Nanobody substitutions at a helical site on a DUF1826 protein

The target, a DUF1826 domain-containing protein from Gammaproteobacteria (possibly one domain of it): MNALAFTAFKAISRQRLSCTPEVLTDIFAPDVNLVSWQRSANPLITAYCSQLAFAMPLKRIVTAASLQTDIAAKLPDAPGKAELLADIALQCDMFSCLMDCQQLGLRLETLSKAMCPKFHTDHLVCRLVCTYLGPGTQWQGAAKEDIAQATAFAVTLLKGSGWEGNEQQAIVHRSPATNLPRVLLTLDPM

The starting nanobody: QVKLEESGGGLVQAGGSLRLSCAASGRTYSIMETGWFRQTPGKERELVAAISKLGRNIHYADSVKGRFTISRDNAKSTVYLQMNSLKPEDTAVYYCAAKGLLTGWKYWGPGTQVTVSS

Backbone model:
């Protein structure tokens, strides 16, 4: 393998996936545009999310301290609620530390309508997505024909074009084409 | 996998200044917050100052506000503590410490002695 082939092979590995949360810190590597912390599903959260139906997405600006008061009153009381809220709080804590920000834009959506999904990039610095129910976010892998997909409960960071040095390298991603119910958490730094 | 090394300690007269440095090596991307602690014999370590990964959040102990300044240089993976108007009460071993993602103060340097004479 010549030096150019070796260098090109390393550059193709722009996405980092792992079963440990430390992988999320690899988002700071210059050549990385996606990281994903793969996690086992929590059946209590899955069961709770299977009963959720929002007419409109739940959208709030939150802090780690305000999450319980800002979100809990908006969600139905049922088994699994406390587990979902604790998991969202964990992700808010992680993402606010990673982005060094006090406030996050939180969106929790229930999605059941088939869409014509198009690949796109985000213009913000970085976005967190986690799918609790249904098919996860899709992205283009090393080759354009390779479509990767987040597993359930995976915490995935999507580096956008707003990230300094990533203007032309933002991750290209989409929602899956599906009629299956989905519950999607999205966090944006404010 | 993170190592921290302090430098810049020493002996100084009251009213003087010192600048401490904490150089991080290894997997420095994993550091989310860096702080300075100090300890005198027979007492528990106390947090003196802390700075977040991007420098957007800074904390100081009340006893050092207005006299000490924490800063960082991410290109050098180094955090600084500028200590001005030093008092004999500031005499201690100063430790650099860092938090990882979802951890407490996990990484610690070996410490550097600061001695302020009257």
């Amino acid at each position: 393998m010549n030096a150019l082939a070796f260098t090109a092979f390393k550059a193709i590995s722009r996405q980092r996936l792992s079963c440990t949360p430390e992988v999320l810190t690899d988002i700071f590597a210059p050549d990385v545009n996606l990281v994903s912390w793969q996690r086992s599903a929590n059946p209590l959260i899955t069961a709770y999310c299977s009963q959720l139906a929002f007419a409109m997405p739940l959208k709030r600006i939150v802090t780690a301290a305000s999450l319980q008061t800002d979100i809990a009153a908006k969600l139905p009381d049922a088994p699994g609620k406390a587990e979902l809220l604790a998991d969202i709080a964990l992700q808010c804590d992680m993402f606010s530390c990673l982005m060094d920000c006090q406030q996050l834009g939180l969106r929790l959506e229930t999605l059941s309508k088939a869409m014509c999904p198009k690949f796109h990039t985000d213009h913000l610095v970085c976005r967190l997505v986690c799918t609790y129910l249904g098919p996860g976010t899709q992205w283009q892998g090393a080759a354009k024909e390779d479509i990767a997909q987040a597993t359930a409960f995976a915490v995935t960071l999507l580096k956008g074009s707003g990230w300094e040095g990533n203007e032309q390298q933002a991750i290209v991603h989409r929602s899956p084409a599906t009629n299956l119910p989905r519950v999607l958490l999205t966090l944006d730094p404010m | 996998q993170v190592k921290l090394e302090e430098s810049g300690g020493g002996l100084v007269q009251a009213g003087g200044s010192l600048r401490l440095s904490c150089a991080a090596s290894g997997r420095t991307y994993s550091i989310m917050e860096t702080g300075w602690f100090r300890q005198t014999p027979g007492k528990e370590r106390e947090l003196v100052a802390a700075i977040s990964k991007l420098g957007r959040n800074i904390h100081y102990a009340d006893s050092v506000k207005g006299r000490f300044t924490i800063s960082r240089d991410n290109a050098k993976s180094t955090v600084y503590l500028q200590m001005n108007s030093l008092k004999p009460e500031d005499t201690a071993v100063y430790y650099c410490a860092a938090k990882g993602l979802l951890t407490g103060w996990k990484y610690w340097g070996p410490g550097t002695q600061v001695t302020v004479s009257s």

The site comprised the target's helical residues P21, L24, T25, F28, L90, D93, M94, C97, L98 and M99, and its loop residues A29, P30 and D100. The binder's CDR1 lay along T25 and F28, CDR2 surrounded D100, and CDR3 covered the nonpolar surface around M94. Numbering is sequential along each chain and follows no antibody scheme. All structures and binding effects here are computed estimates that await experimental testing.

The first candidate combined Y29->H and S30->N in CDR1 with R56->Y in CDR2. Y29 had rested on the target's F28 and A29, S30 had grazed T25, and R56 had hydrogen-bonded to D100 and the M99 backbone. The set was predicted to be neutral and was not kept. The binder's H29 and N30 added contacts with target T25, perhaps offsetting the lost bonds from position 56 to M99 and from R27 to T25.

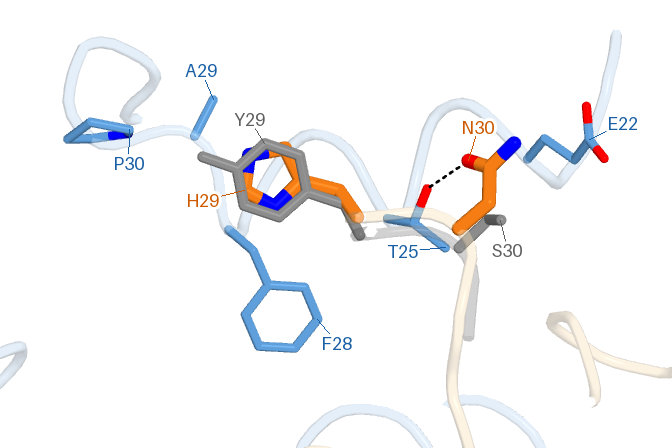
Y29->H and S30->N near target T25, F28 and A29, with old side chains gray, new ones orange and target residues blue. Dashes in these pictures mark polar contacts in a single prediction; the description keeps to bonds found in a majority of the models.

The next carried M32->R in CDR1 with K53->W and L54->F in CDR2. These positions had touched the target's C97 and L98, F28, and D100, respectively. Predicted affinity fell sharply. R32 left target L98, W53 found no stable partner, and CDR2 lost several hydrogen bonds, including two from its backbone to D100. A charge on a nonpolar patch and extra bulk in the loop were both plausible causes.

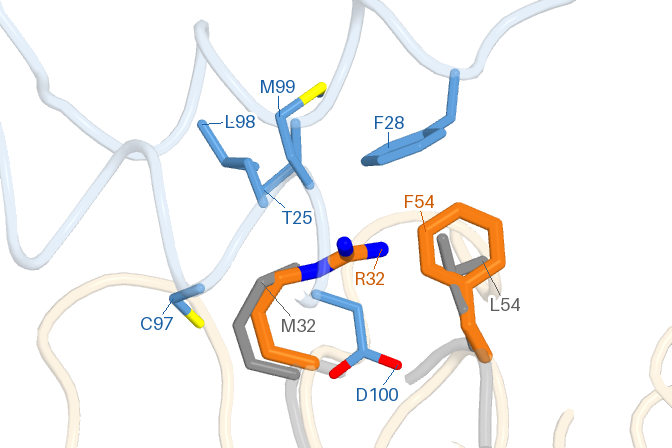
M32->R and L54->F with target F28, C97, L98, M99 and D100.

Y29->K and L54->F replaced the binder's ring on target F28 and A29 and its leucine against D100. Predicted affinity hardly moved, and the starting design stayed. K29 still lay on target F28, while F54 reached F28 and kept the backbone bond to D100. Phenylalanine at 54 thus seemed tolerable in this pairing.

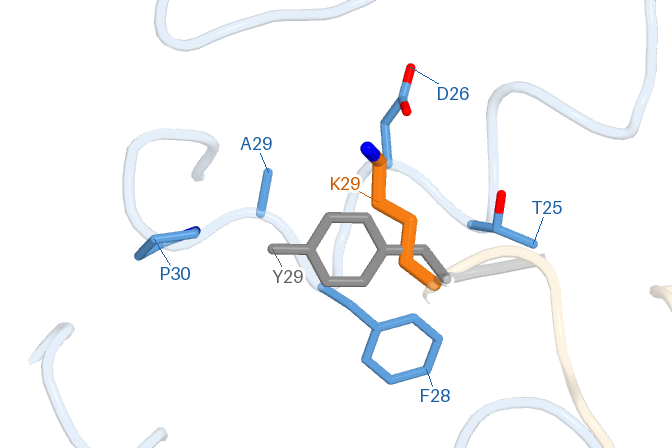
Y29->K beside target T25, F28 and A29.

Another candidate joined S52->Q and R56->E to L102->Y in CDR3. S52 and R56 had hydrogen-bonded to target D100, and L102 had nestled against P21, L90 and M94. It was far inferior by the score. No reliable binding geometry emerged, so contacts could not explain the result, although a glutamate near the target's acidic D100 might be repelled.

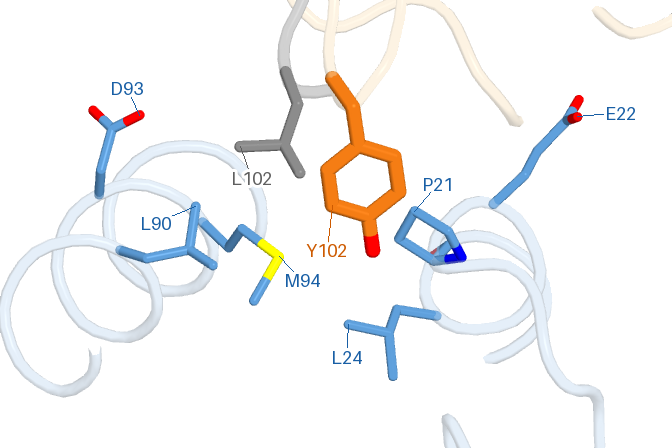
L102->Y laid onto the earlier design's pose, near target P21, L90 and M94.

R27->F in CDR1 came with K53->I and L54->K. R27 had formed a salt bridge to target D26 and hydrogen bonds to T25 and the E22 backbone; K53 had touched F28, and L54 had touched D100. The modelled interaction got weaker. F27 had no lasting contact, whereas I53 lay on target F28 and D100 and K54 kept its backbone bond. Losing the arginine's polar contacts was the most visible change, but it was not isolated.

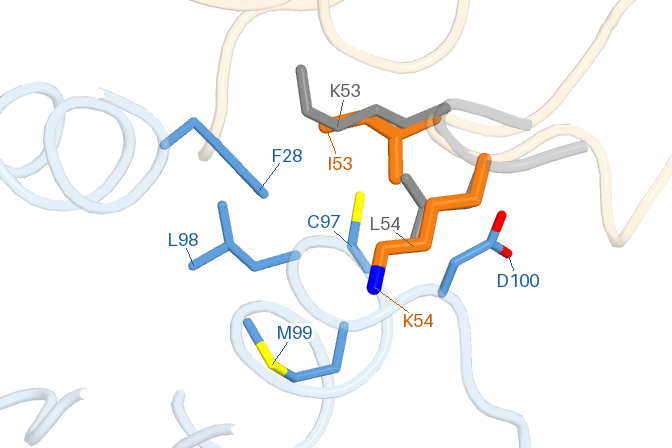
L54->K and K53->I near target F28, M99 and D100.

M32->R was then paired with N57->R in CDR2. The methionine had covered target C97 and L98, and the asparagine had hydrogen-bonded to target D100 and Q102. The pair was predicted to be deleterious. R57 made a salt bridge with D100, but R32 again traded L98 for F28, and the binder's K53 lost its contact with F28. Arginine probably suited this nonpolar surface less well than methionine.

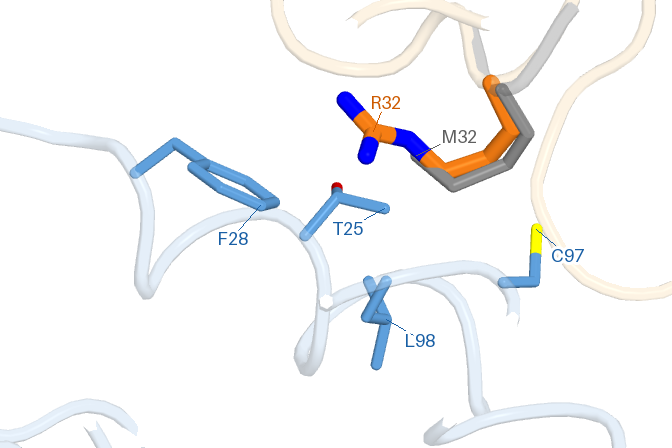
M32->R among target T25, F28, C97 and L98.

A further candidate combined E33->A in CDR1, K53->F and N57->R. E33 had no persistent target contact, K53 had leaned on F28, and N57 had bonded to target D100 and Q102. Predicted affinity fell. A33 stayed clear of the target, F53 remained on F28, and R57 gained a salt bridge to D100 and a bond to the target's C101 backbone. However, the binder's L54 lost its backbone bond to D100, suggesting that the larger side chains disturbed the loop.

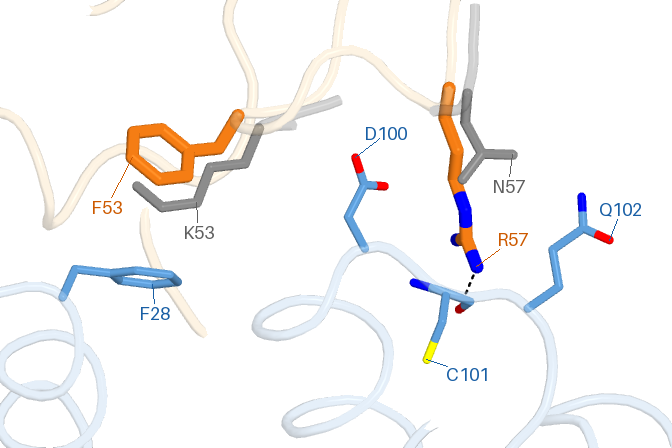
N57->R and K53->F with target F28, D100, C101 and Q102.

S52->V and L102->I altered the serine bonded to target D100 and the leucine on P21, L90 and M94. This candidate was inferior by the score. Valine, lacking a hydroxyl, only brushed D100, and the binder's L54 and N57 each lost a hydrogen bond. I102 no longer reached target L90. The serine may have been organizing the neighbouring CDR2 bonds as well as making its own.

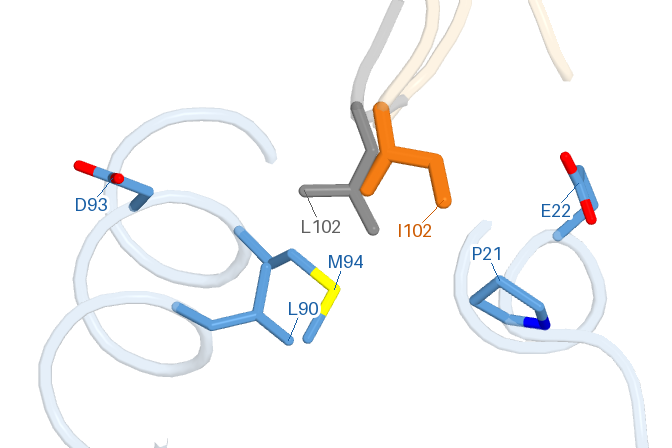
L102->I near target P21, L90 and M94.

With S52->I and R56->F, the candidate changed two binder residues that had bonded to target D100, the arginine also bonding to the M99 backbone. The modelled interaction got much weaker. Neither new residue hydrogen-bonded to the target, and the bonds from L54 to D100 and from N57 to target Q102 disappeared too. Surrounding a carboxylate with nonpolar groups while removing its donors was probably costly.

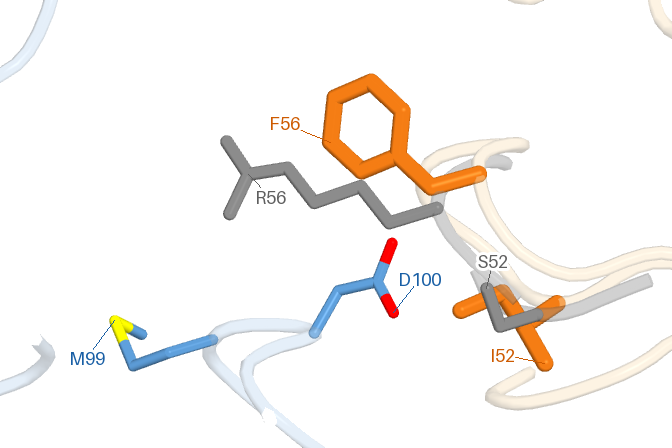
R56->F and S52->I beside target M99 and D100.

M32->R was also tried with N57->S, replacing the methionine on target C97 and L98 and the asparagine bonded to D100 and Q102. Predicted affinity dropped steeply. S57 made no stable contact, and the binder's K53 came off target F28. R32 touched F28, C97 and L98, so any penalty there more likely arose from its charge or bulk than from lost contact.

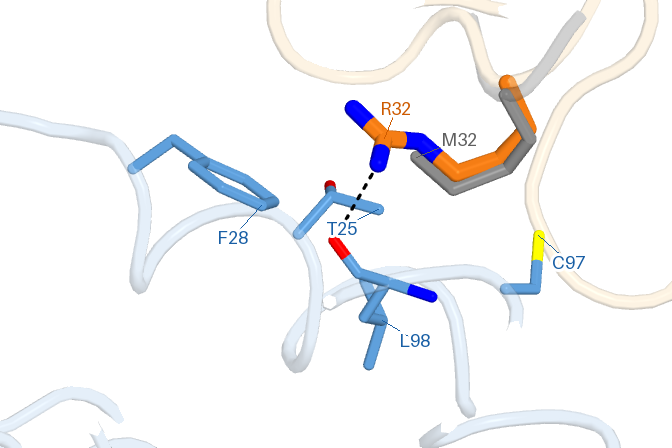
M32->R with target F28, C97 and L98.

M32->D and K53->H changed the binder's contacts with target C97 and L98 and with F28, respectively. They were predicted to be strongly deleterious. H53 lay on F28 and L98 and bonded to the L98 backbone, but D32 scarcely reached the methionine's former partners. A short, charged side chain probably left that nonpolar patch poorly covered.

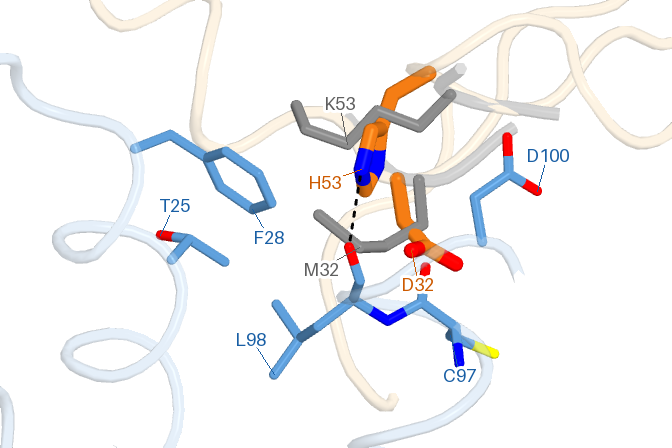
K53->H and M32->D near target F28, C97 and L98.

The next candidate paired S30->V with N57->S. S30 had only skimmed target T25, while N57 had bonded to D100 and Q102. Predicted affinity rose, and this became the best design so far. V30 lightly touched target E22 and T25, S57 lightly touched D100 and Q102, and the binder's R27 lost its bond to T25. These contacts did not explain the gain, but the asparagine's bonds were evidently dispensable.

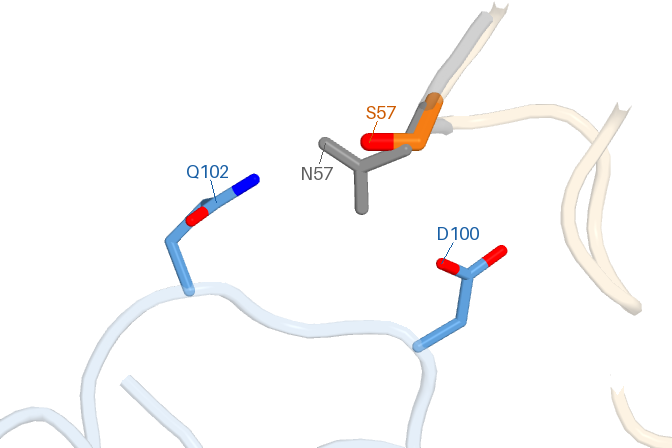
N57->S beside target D100 and Q102.

On that new background came Y29->H, V30->L and R56->V. Y29 had covered target T25, F28 and A29, V30 had brushed E22 and T25, and R56 had bonded to M99 and D100. The modelled interaction weakened. L30 sat more fully on E22 and T25, but H29 retained only F28, and V56 kept the D100 bond while losing the one to M99. Those losses may together have outweighed the added contact.

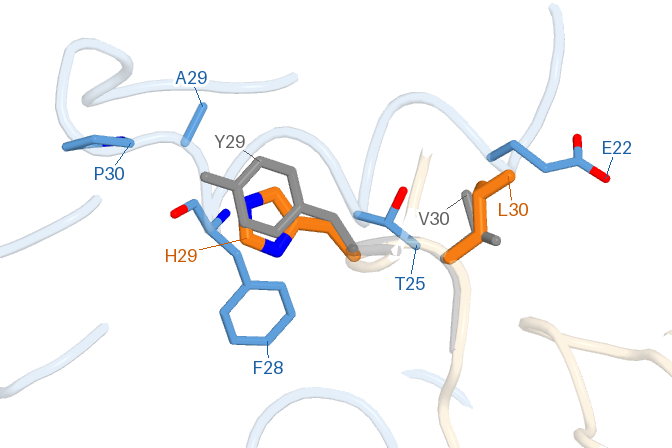
Y29->H and V30->L near target E22, T25, F28 and A29.

Y29->F and V30->S were combined with L101->G in CDR3. The first two positions had lain along the target's T25, and L101 had filled the space among L24, T25, M94 and L98. The result was far inferior by the score. F29 preserved contact with target F28 and A29, and S30 grazed T25. G101 had almost no contact, and the binder's L102 shifted from P21 and L90 toward C97 and L98. Losing the leucine's hydrophobic packing was the likeliest cause.

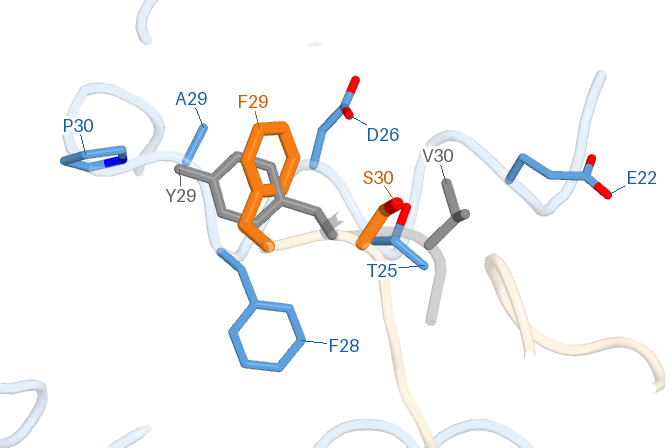
Y29->F and V30->S with target T25, F28 and A29.

R27->A, V30->S and K53->G followed. R27 had formed salt bridges with target E22 and D26, V30 had been a marginal contact, and K53 had rested on F28. The set was predicted to be beneficial and was carried forward as the best design so far. The three new residues made little or no contact themselves. Elsewhere, the binder's L54 gained target M99, L101 gained C97, and L102 exchanged P21 for D93. Smaller side chains may have let the loops settle better, though no single substitution could be credited.

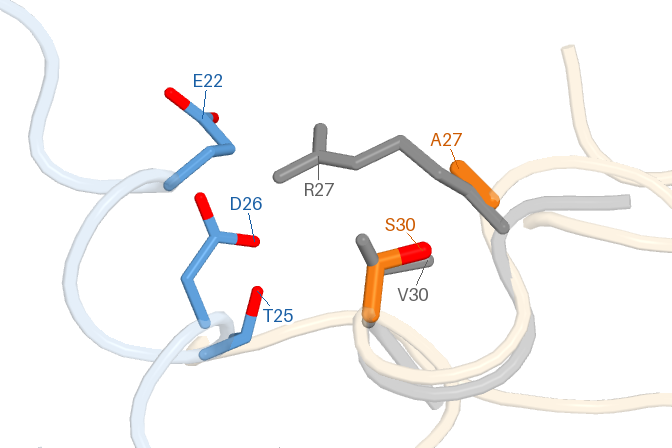
R27->A and V30->S near target E22, T25 and D26.

From there, Y29->Q and M32->S replaced the tyrosine on target F28 and A29 and the methionine on T25, C97 and L98. Predicted affinity fell a long way. The complex could not be placed with confidence, leaving no contacts to interpret. Making both side chains smaller and more polar may have removed too much of CDR1's hydrophobic surface.

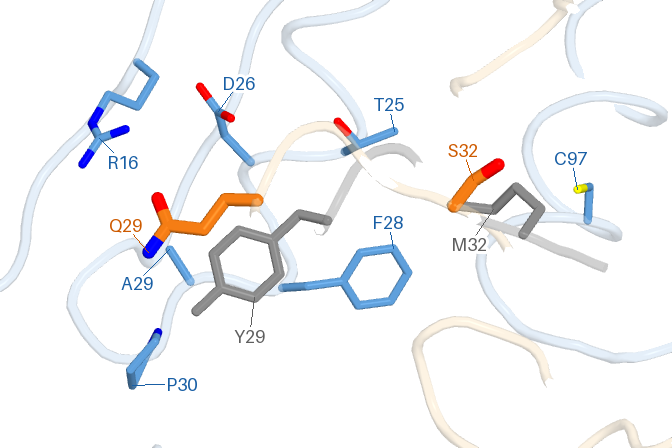
Y29->Q and M32->S with target T25, F28, A29 and C97.

Another candidate carried E33->R and L101->F. E33 had no regular partner, and L101 had sat against target T25, M94, C97 and L98. The modelled interaction became far weaker. R33 made no stable contact either. F101 reached target P21 and L24 but left C97, while the binder's M32 lost T25 and L102 lost D93. The ring may have fitted poorly, or the charge reversal at 33 may have acted indirectly.

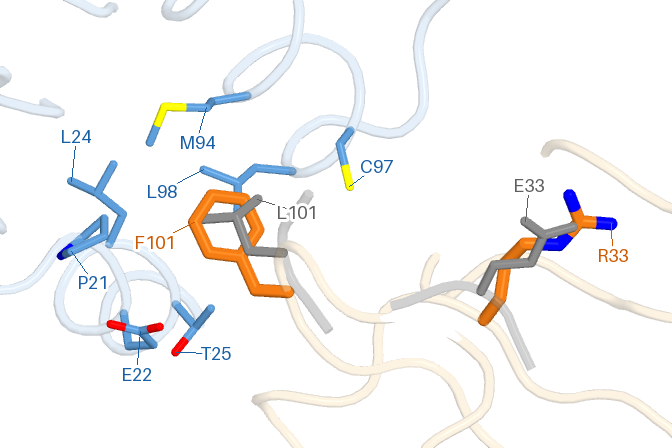
L101->F and E33->R near target P21, L24, M94 and L98.

M32->R, E33->R and G53->Y were tested together. M32 had lain on target T25, C97 and L98, E33 had stayed clear, and G53 had just brushed D100. The combination was predicted to be highly deleterious. R32 kept the methionine's partners and, like Y53, touched target F28, but the binder's L54 lost its backbone bond to D100. Charge on the nonpolar patch and crowding of CDR2 could each have contributed.

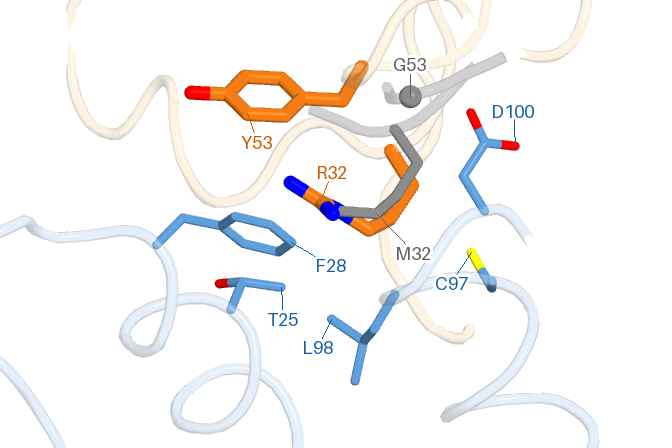
M32->R and G53->Y with target F28, C97, L98 and D100.

The best design overall differed from the start by R27->A, K53->G and N57->S, position 30 having returned to serine. It was far superior to the start by the score, and its interface was predicted with confidence.

Its sequence: QVKLEESGGGLVQAGGSLRLSCAASGATYSIMETGWFRQTPGKERELVAAISGLGRSIHYADSVKGRFTISRDNAKSTVYLQMNSLKPEDTAVYYCAAKGLLTGWKYWGPGTQVTVSS

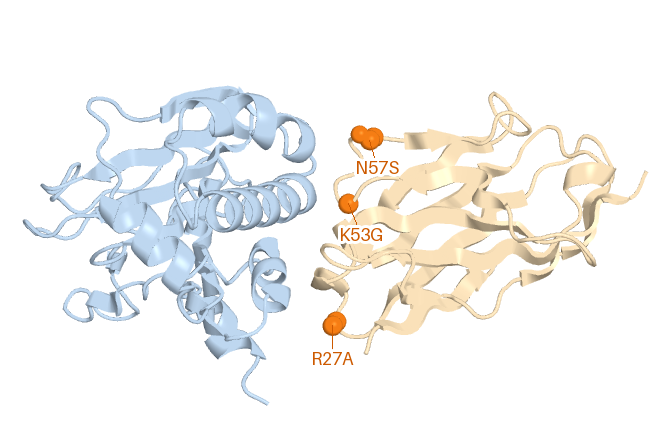
The final complex, with the target pale blue, the binder pale orange and the side chains that differ from the start as orange spheres.

The predictions favored a binder that covered the target's helical surface with aliphatic side chains: M32 on T25, C97 and L98, L101 on T25, M94, C97 and L98, and L102 on D93 and M94. Y29 added an aromatic contact with target F28 and A29, though some candidates tolerated its replacement. At the target's D100, they favored a cluster of hydrogen bonds from the binder's S52 and the backbone of L54, G55 and R56, with R56 also bonding to the target's M99 backbone. Small residues served well at binder positions 27, 53 and 57, where salt bridges or extra contacts did not ensure higher predicted affinity.

Because substitutions always came in groups, the cautions describe trends. Every candidate that replaced the binder's M32, S52, L101 or L102 was predicted to be deleterious. The predictions argued most consistently against charge at 32, loss of the small hydroxyl side chain at 52, large rings at 53, and either glycine or phenylalanine in place of the leucine at 101.